# Fitting a Nanobody to a RusA Endodeoxyribonuclease

A site made largely of loops and short strands poses a mixed chemical problem. Exposed backbone needs hydrogen-bond partners, nonpolar side chains need cover, and nearby carboxylates are costly to remove from water. Here a 122-residue nanobody faces such a site on the RusA family crossover junction endodeoxyribonuclease of *Leptospira interrogans*. All structures and outcomes below are a model's predictions, unverified by experiment.

Target sequence: MTVELKTKIKPVSVNRRYGLSKNKKKLILSNDYRSVKEGLQYDFRSQCLYGPVILNECSVEIHTPYERLDIDAIAKILLDAMNGIVYKDDRQVYRLVMERKIRDDIRIVVTEREIGDGFLR

Starting binder: EVQLVESGGGVVQPGGSLRLSCAASGFTFSKYYMYWYRQAAGIERELIASIGTGGSAQYADSVKGRFTISRDNSENTMYLQMNSLRAEDTGLYYCVKYGSSGSVISNRSPVWGQGTLVTVSS

Predicted starting complex, target first:
């Protein structure tokens, strides 16, 4: 099974995932990270209704147009935003491909691992 | 018009078996992945099994080893063999077709059957 998602929402770097609490003694999820993740979740759910639909391990390929964001630093928020929508948990991801491309949006392709077909090839 | 018609539901005792059928029409059945969902009262619909165009099957952990999905492309029919049934298997069982051909799912018009009721009574 293959799921294709697209989003125009600009992701937030994993380096900005946490901020300090008001008393500066603990790390908490930053408002920007949380707000962008919620927007991504809404956008992905509109494209993948009645999920999760990937039951097995999966490969994720991500094409990003954003030249000023480190290609690996945006992966976490995109994978997190698919939890409970495309797959149950991003621990199901056994392969991640990040590639910068000239495009208007982020394209995500999630391919379910098929035992005895894709694995043996 | 795309139609999916489930049948084979009924009342069964724990440990019993049922075989569900999904008769499909109005599309090229052999080109689409097919899916079984279930819904118990007060719970969201759960994907329990999927089957590829070549018969490759995937299962939710909750049914793995007890349920078997199959398809007959010549009869445009998908099946769900349910063995070792439990009370928690009680619910409406739906077959589903997504709007994209092949294995690709997008938010483009899932078609649901009306469902068939499975009751596993004590």
């Amino acid at each position: 099974m293959t799921v294709e998602l697209k989003t125009k929402i600009k992701p937030v770097s994993v380096n900005r995932r946490y901020g300090l609490s008001k008393n500066k003694k603990k790390l908490i999820l930053s408002n920007d990270y949380r707000s962008v993740k919620e927007g991504l979740q809404y956008d992905f759910r509109s494209q993948c209704l009645y999920g999760p639909v990937i039951l097995n391990e999966c490969s994720v390929e991500i094409h990003t147009p954003y030249e000023r964001l480190d290609i690996d630093a945006i992966a976490k928020i995109l994978l997190d935003a698919m939890n409970g929508i495309v797959y149950k948990d991003d621990r199901q991801v056994y392969r991640l491909v990040m590639e910068r491309k000239i495009r208007d949006d982020i394209r995500i392709v999630v391919t379910e691992r098929e035992i005895g077909d894709g694995f043996l090839r | 018009e795309v139609q999916l018609v489930e049948s084979g539901g009924g009342v069964v005792q724990p440990g019993g078996s049922l075989r569900l059928s999904c008769a499909a029409s109005g599309f090229t059945f052999s080109k689409y992945y097919m899916y079984w969902y279930r819904q118990a009262a007060g719970i969201e619909r759960e994907l329990i099994a999927s089957i590829g165009t070549g018969g490759s099957a995937q299962y939710a952990d909750s049914v793995k080893g007890r349920f078997t999905i199959s398809r007959d492309n010549s009869e445009n029919t998908m099946y769900l063999q349910m063995n070792s049934l439990r009370a928690e298997d009680t619910g409406l069982y739906y077959c589903v077709k997504y709007g994209s051909s092949g294995s690709v799912i997008s938010n483009r018009s899932p078609v649901w059957g009306q469902g068939t009721l499975v009751t596993v009574s004590s």

Numbering is sequential along each chain, not by an antibody scheme. Initially, the binder's third complementarity-determining loop (CDR3) pairs its backbone with target Thr2, Glu4 and Gln47. Binder framework residues Tyr37 and Trp112 meet target Tyr50, while binder Leu47 covers target Val53 and Leu55. Each candidate is built from and compared with the incumbent, the best design so far.

## Candidate 1: S103H and N107D

For the binder carrying S103H and N107D, predicted association is disfavored relative to the starting design. Binder Ser103 and Asn107 originally make backbone hydrogen bonds to target Thr2 and Gln47, respectively. The variant cannot be placed reliably, so the fate of these bonds is unknown. The starting design remains the incumbent.

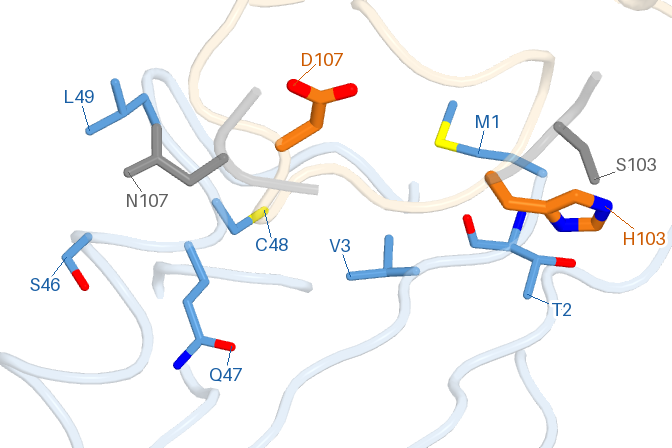
S103H and N107D are overlaid on the earlier pose near target Thr2 and Gln47, with old side chains gray, new ones orange and target residues blue. Dashes in these pictures mark polar contacts in a single prediction; some don't hold up in repeat predictions, and the text doesn't count them.

## Candidate 2: Q58M and Y98I

The binder is changed by Q58M and Y98I, and the computed result is greatly impaired binding. Binder Gln58 lies against target Leu55, Asn56 and Glu112 and hydrogen-bonds to Asn56, while binder Tyr98 only grazes the target. Methionine lacks glutamine's amide, a plausible cost, but no dependable pose confirms it. Both substitutions are dropped.

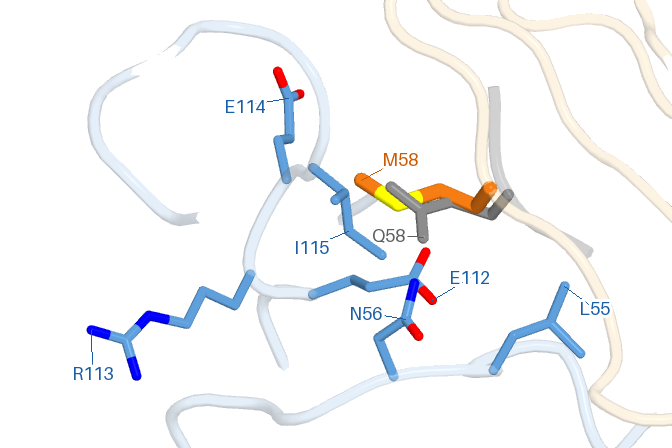
Q58M is shown beside target Leu55, Asn56 and Glu112.

## Candidate 3: S56N and S103Y

The variant with S56N and S103Y is predicted to bind far less strongly than the incumbent. Binder Ser56 scarcely reaches target Glu114, whereas binder Ser103 rests against target Met1. An aromatic ring may fit poorly at 103, although the variant's placement is too uncertain to tell. The incumbent stands.

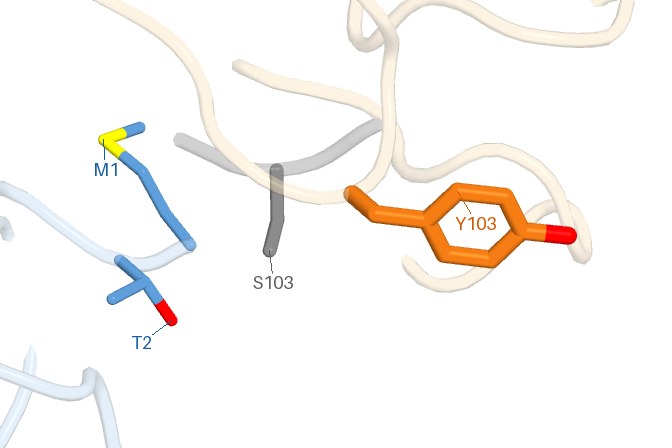
S103Y is overlaid on the earlier pose beside target Met1 and Thr2.

## Candidate 4: Q58M and I105W

When it comes to Q58M and I105W, modelled binding gets worse. Binder Ile105 sits among the nonpolar side chains of target Met1, Val3 and Val53. Tryptophan may be too bulky there, but the amide at binder position 58 is also lost, and no reliable pose emerges. Neither is kept.

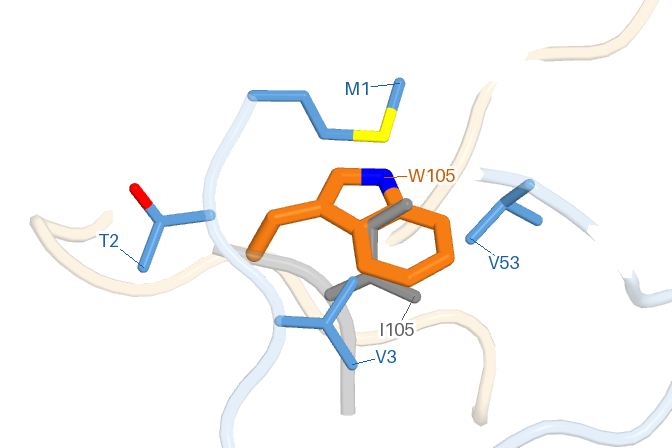
I105W is shown with target Met1, Val3 and Val53.

## Candidate 5: V104F and I105W

Calculations indicate that V104F with I105W disfavors complex formation. Binder Val104 contacts target Thr2 within the stretch of paired backbone. Adjacent large rings might disturb that pairing, though the model settles on no clear arrangement. The starting design is retained.

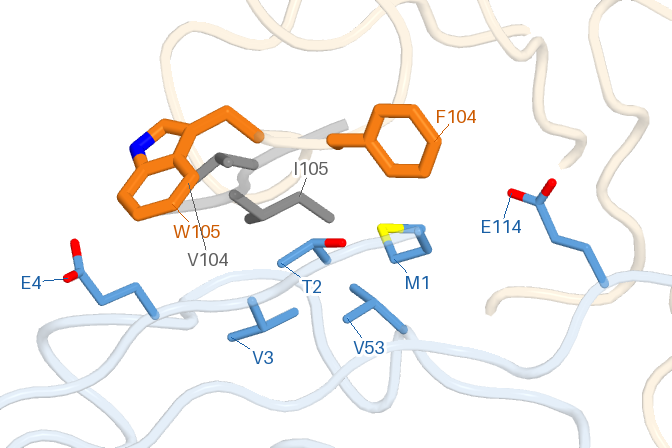
V104F and I105W appear near target Met1, Thr2, Val3 and Val53.

## Candidate 6: Q58N and S103K

With Q58N and S103K, the binder is expected to bind more tightly. Binder Asn58, a shorter amide, preserves glutamine's contacts, including the hydrogen bond to target Asn56. Binder Lys103 retains the contacts with target Met1 and Thr2 and adds a salt bridge to target Glu114.

That charge pairing may outweigh the packing lost between binder Tyr33 and target Met1 and between binder Ile105 and target Val3, but neither substitution is tested alone. This candidate becomes the incumbent.

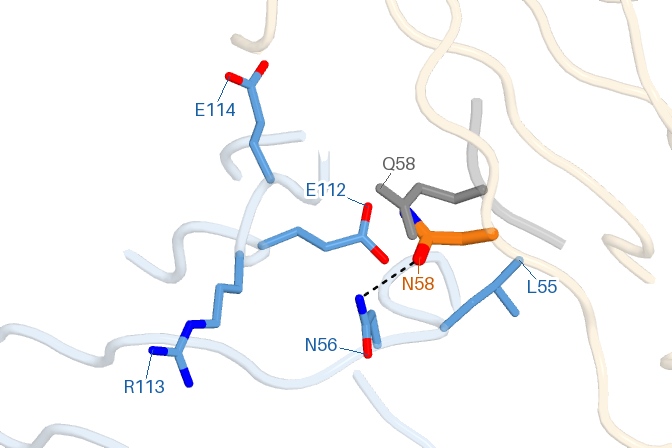
Q58N is shown with target Leu55, Asn56 and Glu112.

## Candidate 7: S50K and R108H

For the binder carrying S50K and R108H, predicted association is on par with the incumbent. Binder Ser50 hardly reaches the target, but lysine contacts target Met1 and Leu55, bonds to the Val53 backbone and forms a salt bridge with Glu112. Binder His108, unlike the arginine it replaces, engages target Ser46 and Leu49.

Meanwhile, binder Asn58 loses its hydrogen bond to target Asn56. This loss and the cost of desolvating lysine may cancel the gains. The pair is not adopted.

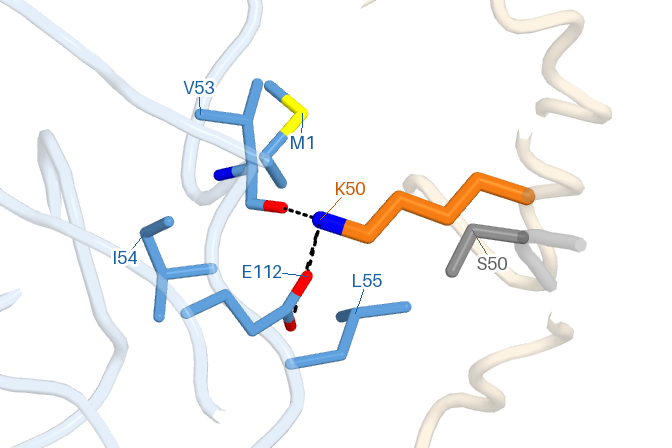
S50K appears with target Met1, Val53, Leu55 and Glu112.

## Candidate 8: N58D and P110D

The binder is changed by N58D and P110D, and a large predicted impairment follows. In the incumbent, binder Asn58 lies against target Glu112 and binder Pro110 against target Tyr50. Aspartate could repel the former partner and pack poorly with the latter, but there is no trustworthy pose to check. Both are discarded.

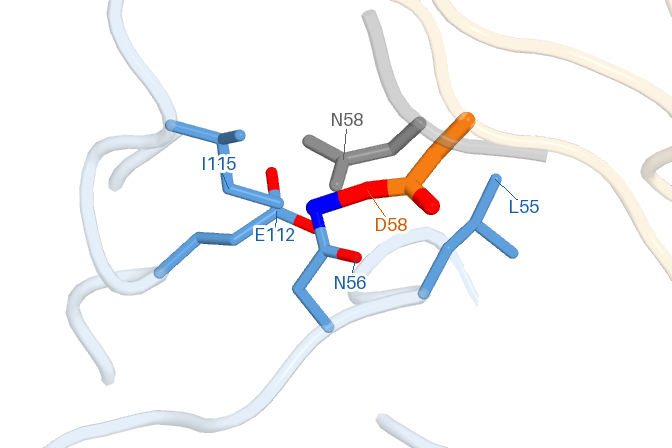
N58D is shown near target Leu55, Asn56 and Glu112.

## Candidate 9: N58K and R108S

The variant with N58K and R108S is predicted to bind about as strongly as the incumbent. Binder Lys58 keeps the packing but gives up the hydrogen bond to target Asn56. It forms a salt bridge with target Glu114 as binder Lys103 loses its own, suggesting an exchange with little net benefit. Binder position 108 remains without a steady partner, while binder Ser106 gains contact with target Glu4. The incumbent stays.

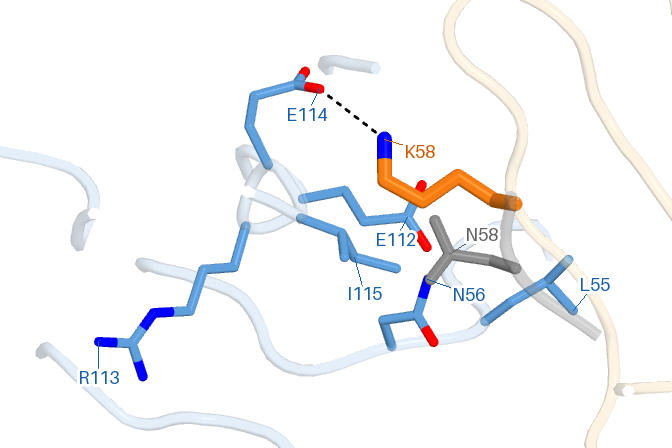
N58K is shown with target Asn56, Glu112 and Glu114.

## Candidate 10: S56W and R108I

When it comes to S56W and R108I, computed binding gets worse. Replacing a marginal serine, binder Trp56 presses against target Glu114, and binder Lys103 loses both its salt bridge and its contact with target Met1. The ring may be displacing a better partner for the carboxylate. Binder Tyr33 regains target Met1, and binder Ile108 finds no lasting contact. Neither substitution advances.

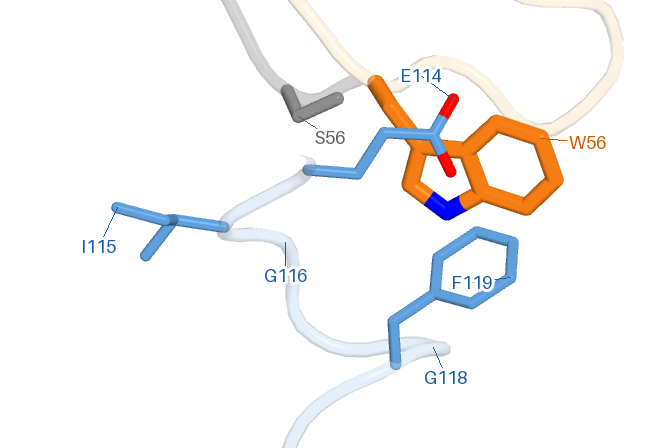
S56W appears beside target Glu114, Ile115 and Gly116.

## Candidate 11: K103Y and I105F

Calculations indicate that K103Y with I105F disfavors complex formation. Binder Tyr103 keeps the backbone bond to target Thr2 but loses the Glu114 salt bridge and the contact with Met1, which binder Tyr33 now meets. Binder Phe105 reaches target Val3 and Cys48 while leaving Val53. Either the lost charge or the shifted packing could be responsible. The incumbent is unchanged.

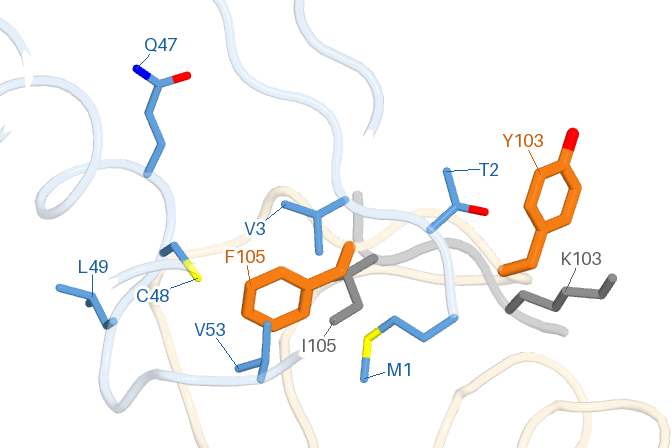
K103Y and I105F are shown with target Met1, Thr2, Val3, Cys48 and Val53.

## Candidate 12: N107G and R108S

With N107G and R108S, the binder is expected to bind more tightly. In the incumbent, neither position holds a steady target contact. Binder Gly107 restores the starting design's backbone bond to target Gln47, perhaps because glycine permits more backbone conformations, while binder Ser108 stays unengaged.

Elsewhere, binder Tyr98 bonds to the target Leu49 backbone, binder Ile105 regains target Val3, and binder Tyr33 replaces Lys103 against target Met1. Both substitutions enter the new incumbent.

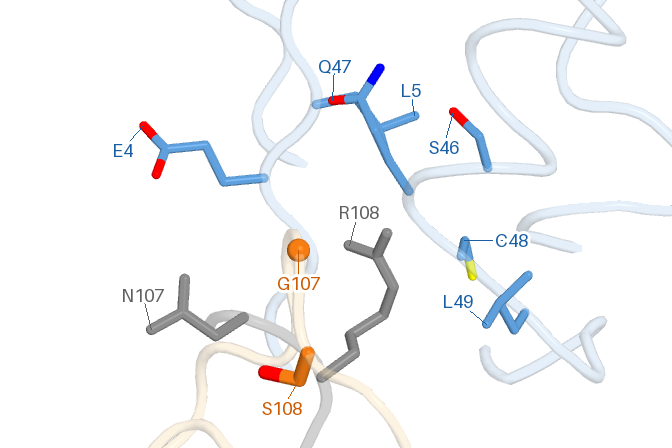
N107G and R108S appear near target Ser46, Gln47 and Leu49.

## Candidate 13: S56L and I105L

For the binder carrying S56L and I105L, predicted association is disfavored relative to the incumbent. Binder Leu56 sets a nonpolar group against target Glu114, which serine only brushes. Binder Leu105 gains a backbone bond to target Glu4 but loses target Val53, and binder Arg71 loses its contacts with target Leu120 and Arg121. These losses may outweigh the added bond. The pair is set aside.

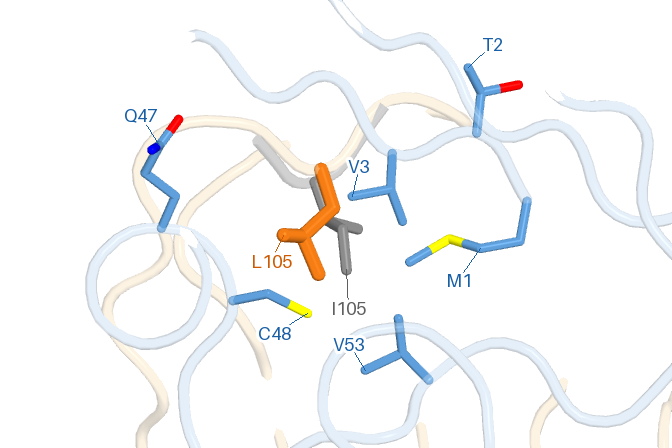
I105L is shown with target Met1, Val3 and Val53.

## Candidate 14: G54D and I105W

The binder is changed by G54D and I105W, and modelled binding is severely impaired. Aspartate adds bulk and charge where binder Gly54 skims target Leu120. As with the earlier candidates carrying Trp105, no reliable pose results, which casts suspicion on tryptophan without isolating it. The incumbent holds.

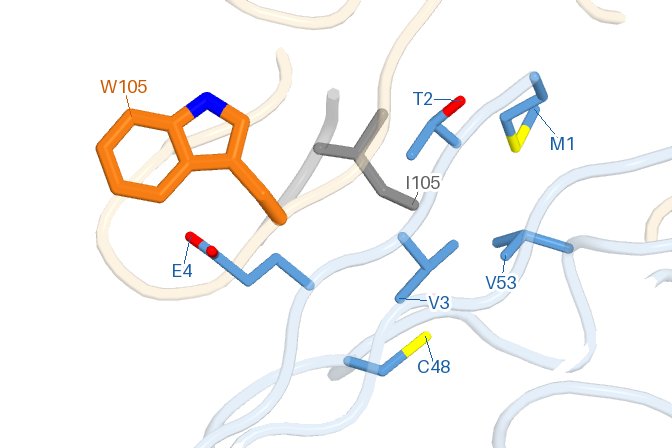
I105W appears with target Met1, Val3, Cys48 and Val53.

## Candidate 15: V104G and G107R

The variant with V104G and G107R is predicted to bind far less strongly than the incumbent. V104G removes a side chain that contacts target Thr2, and G107R may restrict the backbone that bonds to target Gln47. Without a dependable placement, the cause remains unresolved. Neither is retained.

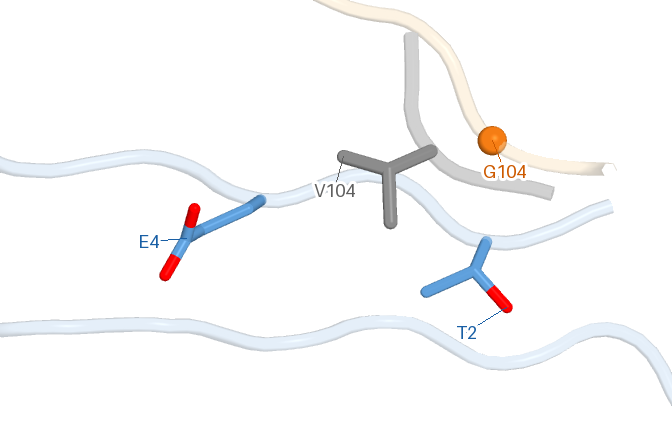
V104G is shown beside target Thr2 and Glu4.

## Candidate 16: Y98F and I105Y

When it comes to Y98F and I105Y, predicted binding gets better. Lacking a hydroxyl, binder Phe98 gives up the bond to the target Leu49 backbone, and its packing moves from target Val53 to Tyr50. Binder Tyr105 now bonds to that backbone, keeps isoleucine's contacts and adds packing with target Cys48 and Leu49. The two substitutions may thus cooperate by relocating a hydroxyl.

Binder Ser106 also gains a backbone bond to target Leu49, although binder Tyr33 loses its bond to target Glu114 and binder Val104 leaves target Thr2. Both substitutions are kept.

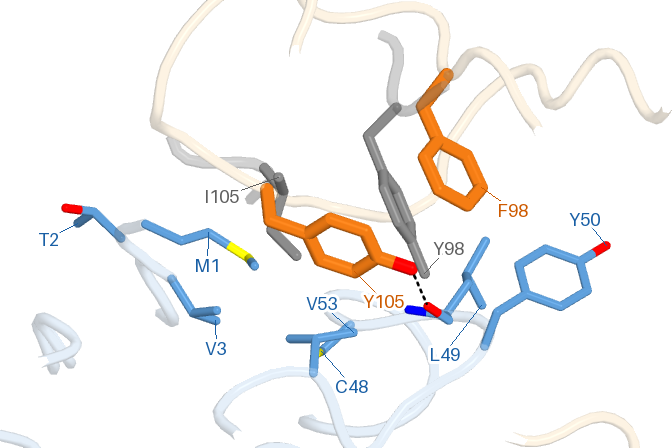
Y98F and I105Y are shown with target Met1, Val3, Cys48, Leu49, Tyr50 and Val53.

## What the predictions favor

Candidate 16 is the best design overall, carrying Q58N, Y98F, S103K, I105Y, N107G and R108S. It is predicted to bind far better than the start, with moderate confidence in the modelled interface.

Final binder: EVQLVESGGGVVQPGGSLRLSCAASGFTFSKYYMYWYRQAAGIERELIASIGTGGSANYADSVKGRFTISRDNSENTMYLQMNSLRAEDTGLYYCVKFGSSGKVYSGSSPVWGQGTLVTVSS

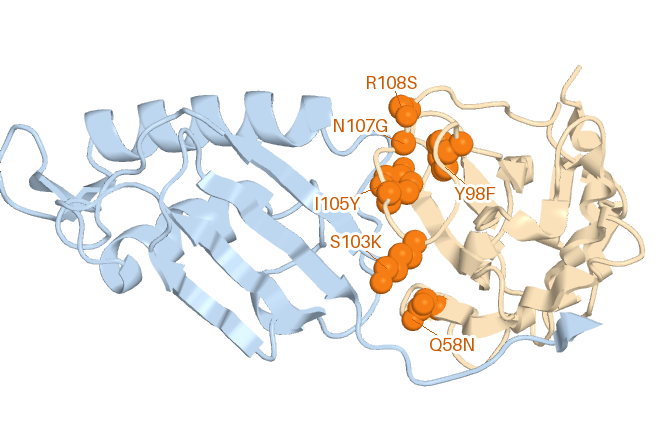
The final complex shows the target in pale blue, the binder in pale orange and the substituted side chains as orange spheres.

The predictions favor a CDR3 that pairs its backbone with target Thr2 and Leu49 while covering target Met1, Val3 and Val53. Tyrosine at binder position 105, alongside Phe98, supplies both nonpolar surface and a hydrogen bond. Around it, binder Tyr33 and Tyr35 meet target Met1, binder Tyr37, Pro110 and Trp112 meet target Tyr50, and binder Leu47 covers target Val53 and Leu55. Binder Thr68, Arg71 and Asp72 engage the target's C-terminal strand.

The favored binder also combines a short amide at 58 with lysine at 103, and glycine at 107 with serine at 108. These preferences belong to pairs, and the Lys103 salt bridge is absent from the final contacts, so it need not be a permanent anchor.

With the same caution, the predictions argue against tryptophan at binder position 105, aromatic rings at 103, large nonpolar groups at 56, methionine or aspartate at 58, and replacing Val104 with glycine or phenylalanine. Extra contacts alone do not ensure a predicted gain, so each must be weighed against what it displaces.